# Mutations at the interface between a nanobody and a bacterial HIT domain-containing protein

The nanobody covered a surface of its target, a bacterial HIT domain-containing protein, made up mostly of loops and a short helical stretch. This surface offered aromatic side chains for packing and exposed backbone for hydrogen bonding. All structures and binding outcomes described here were computed, and none was measured.

Target sequence: MSPLDPRLGADTLSLGTVYGSRLLLMNNALLPWFILVPDTPHIELFELPAAQQSALLTAVNALSELLKTDLAAQKINVATIGNVVAQLHVHVVGRREDDFCWPGVVWGWGTQQRRAYAPDEATRIAAVVRTRLGTAFEPL

Starting nanobody sequence: QLQLVESGGGLVQAGGSLRLSCTASGSTFIMGWFRQGPGKEREFVAYINYITGRIYYADSVKGRFTISRDNAKNTLYLQMNSLKSEDTAVYYCAAEEDPYSINVVWGKGTRVTVSS

Residues were numbered sequentially along each chain, without an antibody numbering scheme. In the starting model, binder Ile30, Phe34, Tyr47, Ala94 and Val104 gathered around target Trp109, while other binder residues followed the target loop from Glu97 to Trp107. Each mutant was compared with its parent, the best design up to that point.

## 1. A95F and P99Y

The first mutant combined A95F and P99Y. Binder Ala95 had only grazed target Trp109, whereas Pro99 had rested against target Pro103 and shared a backbone hydrogen bond with target Val105. When both mutations were made, the nanobody was predicted to bind worse, and the parent was kept. No reliable model of the complex emerged. Either new ring may have crowded the interface, but their effects could not be separated.

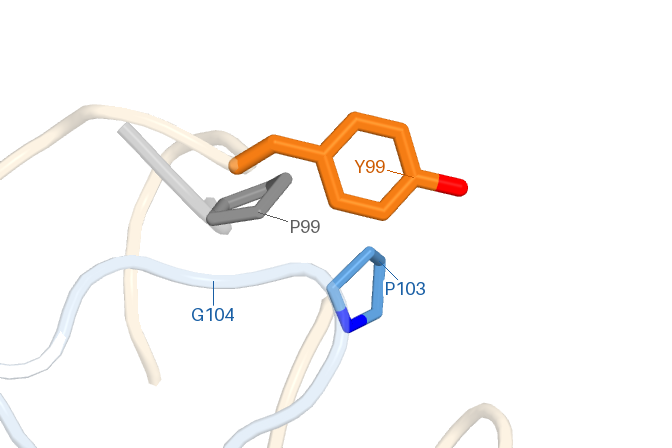
P99Y beside target Pro103 and Gly104, with the old side chain in gray, the new one in orange and target residues in blue. Each close-up shows one of several predicted models, with close polar atoms joined by dashes; the text goes by what most predictions agree on, which may be fewer bonds.

## 2. P99V

P99V alone replaced the same binder proline, which lay against target Pro103 and bonded to the backbone of target Val105. The nanobody bearing it outperformed the parent in the prediction and became the new parent. Val99 preserved both interactions and also reached target Gly104. A small branched side chain may have fitted this turn of the loop more closely, at least in this background.

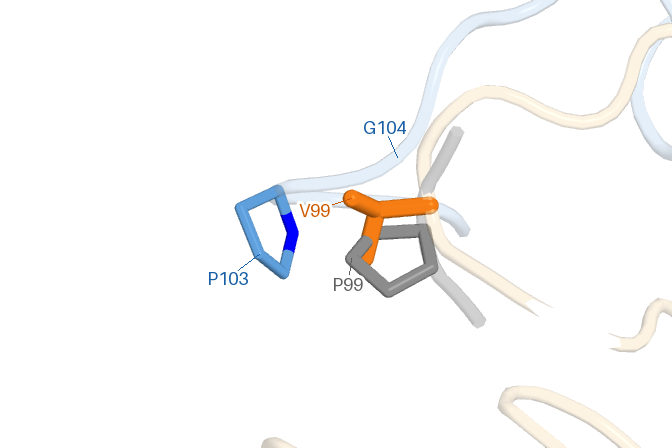
P99V beside target Pro103 and Gly104.

## 3. E96D

E96D shortened binder Glu96, which had contacted target Gly108 and Trp109 and hydrogen-bonded to the tryptophan's backbone. The mutation was a predicted gain for binding and was carried forward. Asp96 kept the bond and the packing with Trp109 but gave up Gly108. The shorter side chain plausibly presented the same carboxylate with less flexibility to lose on binding.

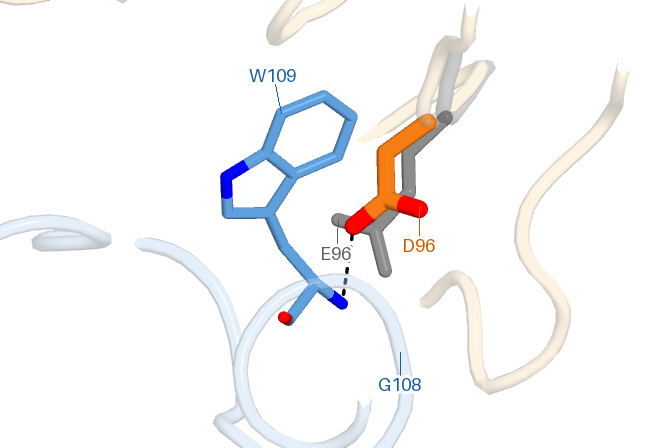
E96D beside target Gly108 and Trp109.

## 4. Y50S and D98N

Y50S and D98N altered binder Tyr50 and Asp98, neither of which had a consistent contact with the target. In this mutant, predicted recognition of the target improved over the parent, and both mutations were retained. Neither new residue engaged the target consistently, although binder Asp96 regained its contact with target Gly108. The contacts did not clearly explain the gain, and neither mutation could be credited alone.

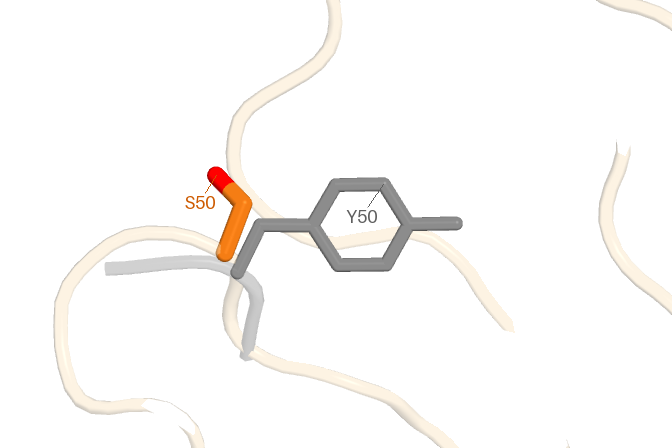
Y50S, with no target residue near enough to be drawn.

## 5. I102Y

I102Y exchanged binder Ile102, which had leaned on target Trp107, for an aromatic residue. It yielded a nanobody expected to grip the target less firmly than the parent, and was dropped. Tyr102 still met Trp107 and additionally touched target Ile81. The extra contact brought no net benefit, perhaps because the larger, more polar side chain sat less comfortably beside the tryptophan.

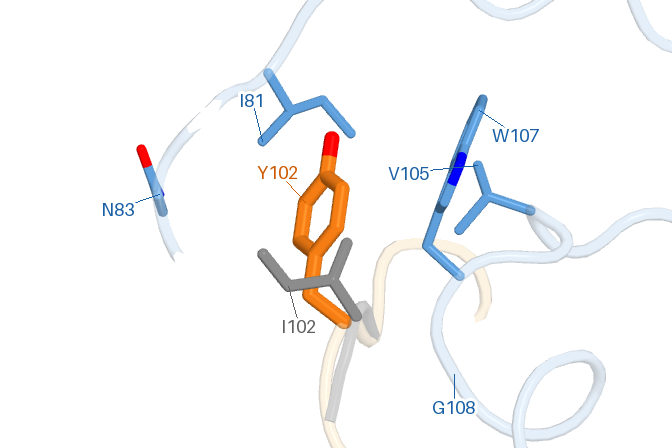
I102Y among target Ile81, Asn83, Val105, Trp107 and Gly108.

## 6. N49D

N49D placed a charge at binder Asn49, which had hydrogen-bonded to the backbone of target Trp102. It left the modelled hold on the target far looser than the parent's and was rejected. The mutant could not be placed on the target with confidence. An asparagine side chain can donate a hydrogen bond, whereas a charged aspartate cannot, so the mutation probably set a carboxylate against backbone oxygens that needed a donor.

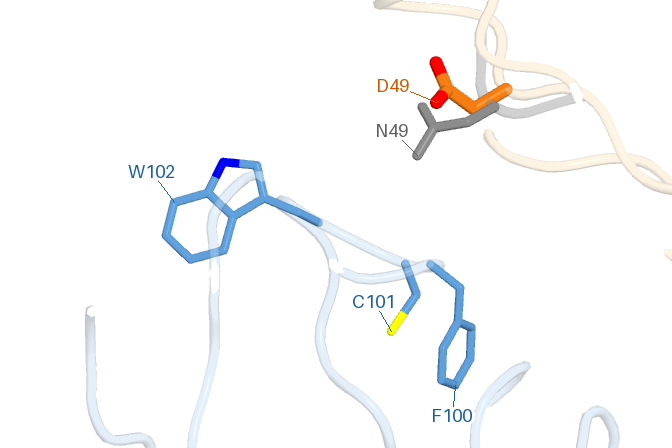
N49D beside target Phe100, Cys101 and Trp102.

## 7. Y47S

Y47S removed the ring of binder Tyr47, which had packed against target Phe100 and Trp109 and bonded to the Phe100 backbone. With this mutation, the nanobody was predicted to bind better, and it became the parent. Ser47 touched target Trp109 and hydrogen-bonded to target Gln113. Elsewhere, binder Phe29 reached target Cys101 and binder Tyr56 bonded to the backbone of target Asp98, while binder Asp96 lost target Gly108. Removing the long tyrosine may have let neighbouring residues settle against the loop.

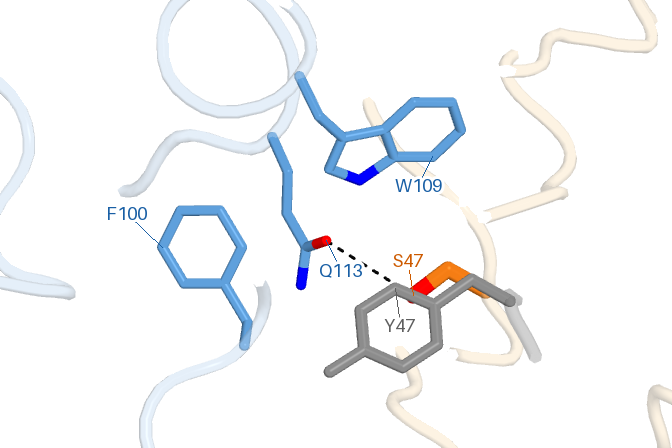
Y47S beside target Phe100, Trp109 and Gln113.

## 8. I30L and Y56A

I30L and Y56A were introduced together. Binder Ile30 had contacted target Cys101 and Trp109, and binder Tyr56 had engaged target Phe100 and the Asp98 backbone. The nanobody bearing both was computed to perform much like the parent, which was retained. Leu30 kept the same partners, Ala56 merely brushed target Gln113, and binder Ser47 lost its bond to that glutamine. The tyrosine's contacts appeared dispensable, although compensation by the leucine could not be excluded.

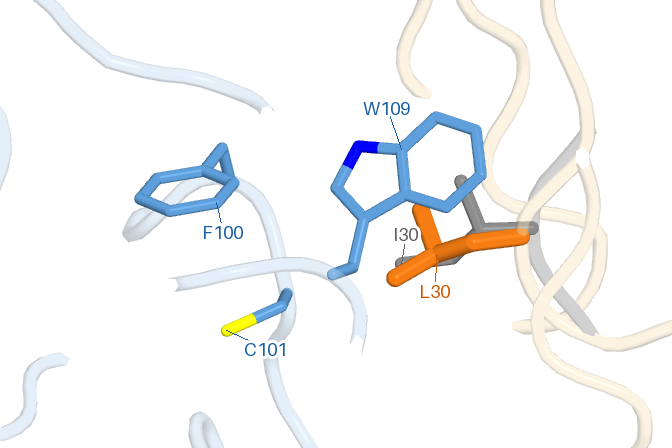
I30L beside target Phe100, Cys101 and Trp109.

## 9. S101F

S101F enlarged binder Ser101, which had lain just within reach of target Val105, Trp107 and Gly108. The mutation was a predicted loss for binding and was not kept. Phe101 found no lasting partner. Binder Ile102 gained target Val105, but binder Phe29 lost target Pro103, and target Trp109 lost both its packing with binder Ser47 and its backbone bond to binder Asp96. The ring seemingly disturbed the surrounding interface without contributing to it.

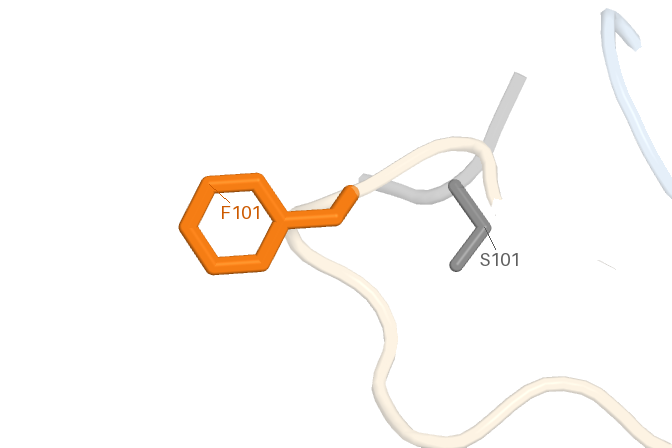
S101F, with no target residue near enough to be drawn.

## 10. Y56N

Y56N changed only binder Tyr56, the partner of target Phe100 and the target Asp98 backbone. Predicted recognition of the target by this mutant was about equal to that of the parent, which stayed in place. Asn56 made only glancing contact with target Phe100 and Gln113. Binder Ser47 lost its bond to target Gln113, and binder Asp96 recovered target Gly108. This suggested more directly that the ring at position 56 was not essential.

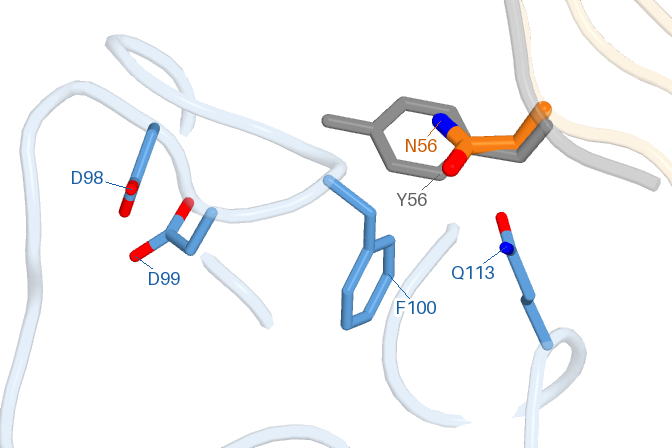
Y56N beside target Asp98, Asp99, Phe100 and Gln113.

## 11. I51Y

I51Y replaced binder Ile51, which had rested on target Pro103. The resulting nanobody was expected to grip the target about as firmly as the parent, and the mutation was not adopted. Tyr51 lay against the same proline and added no partner. The site probably had room for either an aliphatic or an aromatic surface.

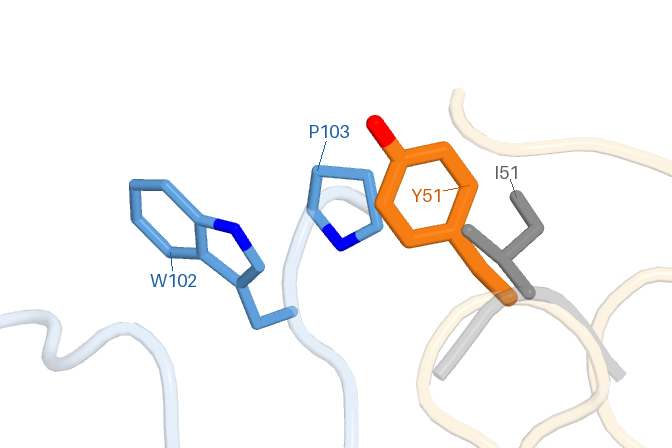
I51Y beside target Trp102 and Pro103.

## 12. G32M and V99W

G32M and V99W enlarged two binder residues. Gly32 had scarcely reached target Trp109, while Val99 had contacted target Pro103, Gly104 and the Val105 backbone. The pair left the predicted hold on the target much looser than the parent's and was discarded. No dependable binding arrangement was found. Crowding at either site was plausible, but this mutant could not show which mattered.

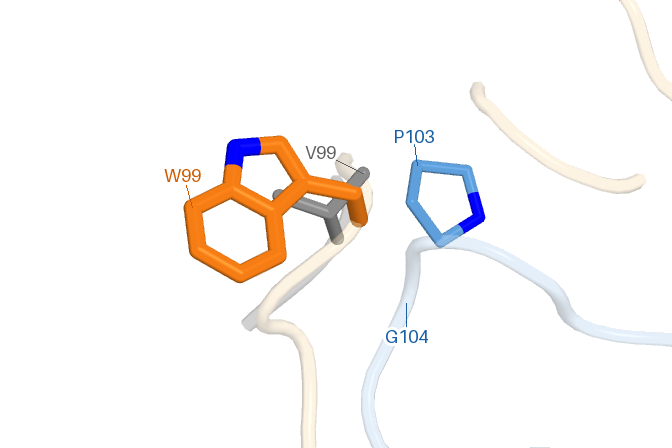
V99W beside target Pro103 and Gly104.

## 13. G32L

G32L altered only binder Gly32, at the edge of contact with target Trp109. When it was made, the nanobody was predicted to bind far worse, so the parent stood. The complex could not be modelled with confidence. Glycine's lack of a side chain may have left space for the target tryptophan, which leucine would have filled.

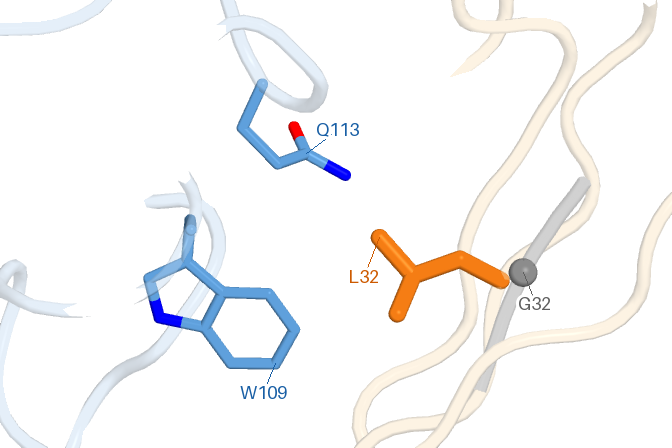
G32L beside target Trp109 and Gln113.

## 14. S47I and D96Y

S47I and D96Y changed two binder residues that touched target Trp109. Ser47 had also hydrogen-bonded to target Gln113, and Asp96 to the Trp109 backbone. The nanobody bearing both fell far short of the parent in predicted binding and was set aside. Its placement was too uncertain for contacts to be assigned. Lost hydrogen bonds and added bulk were both plausible causes, and neither mutation was tested alone.

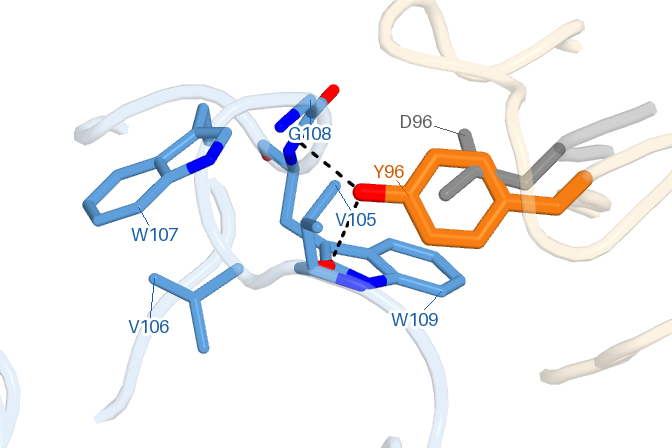
D96Y beside target Val105, Val106, Trp107, Gly108 and Trp109.

## 15. G32I

G32I put a β-branched side chain at binder Gly32, which had lightly touched target Trp109. It was a large predicted loss for binding, and the parent was kept. As with leucine, no trustworthy complex was obtained. The similar result for two differently shaped side chains supported the inference that this position lacked room for bulk.

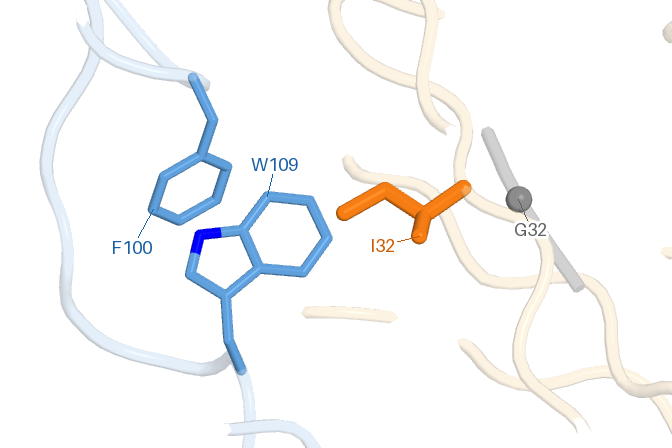
G32I beside target Phe100 and Trp109.

## 16. V99P

V99P restored the original residue in place of binder Val99, which had packed against target Pro103 and Gly104 and bonded to the Val105 backbone. In this mutant, computed recognition of the target roughly matched that of the parent, and valine was retained. Pro99 kept only the backbone bond, and binder Asp96 lost its bond and packing with target Trp109. The contacts did not explain why these losses were tolerated. The earlier advantage of valine may have depended on the surrounding sequence.

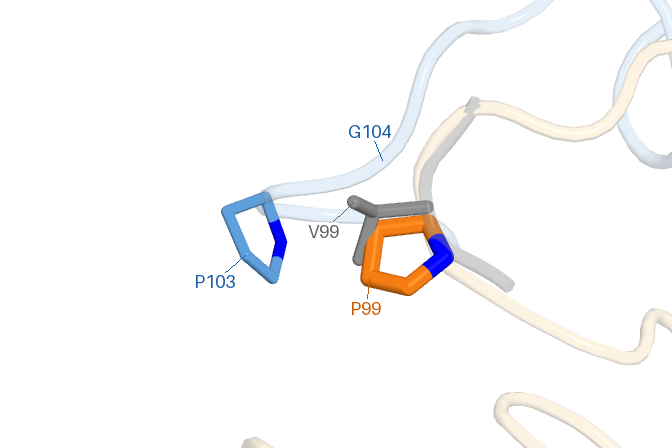
V99P beside target Pro103 and Gly104.

## 17. S47H

S47H returned a ring to binder position 47, where serine had touched target Trp109 and bonded to target Gln113. It yielded a nanobody predicted to grip about as firmly as the parent, which remained unchanged. His47 packed against target Phe100 and Trp109 and hydrogen-bonded to Trp109, Gln113 and the Phe100 backbone. Binder Arg42 also bonded to target Gln112, and binder Asp96 regained target Gly108. The cost of burying more polar groups may have offset these additions.

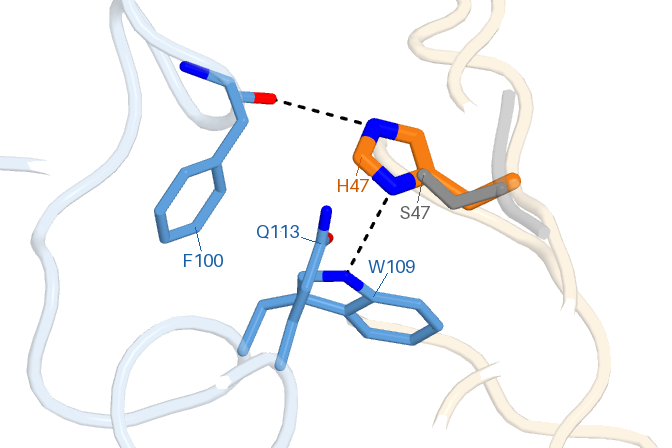
S47H beside target Phe100, Trp109 and Gln113.

## The final design and the preferences of the target

The best design was mutant 7, which carried Y47S, Y50S, E96D, D98N and P99V. It was predicted to bind far better than the starting nanobody, and its interface was modelled with confidence.

Final nanobody sequence: QLQLVESGGGLVQAGGSLRLSCTASGSTFIMGWFRQGPGKEREFVASINSITGRIYYADSVKGRFTISRDNAKNTLYLQMNSLKSEDTAVYYCAADENVYSINVVWGKGTRVTVSS

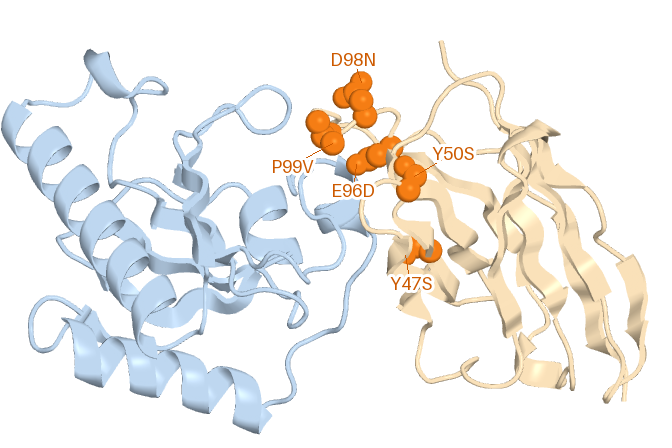
The whole final complex, with the target in pale blue, the binder in pale orange and side chains that differ from the start as orange spheres.

The modelled interface centred on target Trp109, which was surrounded by binder Ile30, Phe34, Ser47, Ala94, Asp96 and Val104. Binder Phe29, Asn49, Ile51 and Val99 held the target loop from Phe100 to Val105, while binder Phe34, Phe44, Val104 and Trp106 together covered target Gln112 and Gln113.

Around the central tryptophan, the predictions favored a binder with glycine at position 32, aspartate over glutamate at 96, and serine over tyrosine at 47, where histidine served about as well as serine. Along the loop, they favored a neutral hydrogen-bond donor at binder position 49, serine over phenylalanine at 101 and isoleucine over tyrosine at 102. Position 99 suited a compact residue that kept the backbone bond to target Val105, with valine matching or exceeding proline. Binder Ser50 and Asn98 were favored as a pair, and positions 51 and 56 tolerated the substitutions tried.

The predictions argued against bulk at binder position 32, a negative charge at 49, and new aromatic residues from 95 to 102, although those at 95, 96 and 99 were tested only in double mutants. Overall, they favored leaving room for target Trp109 and satisfying the exposed loop backbone over adding larger side chains.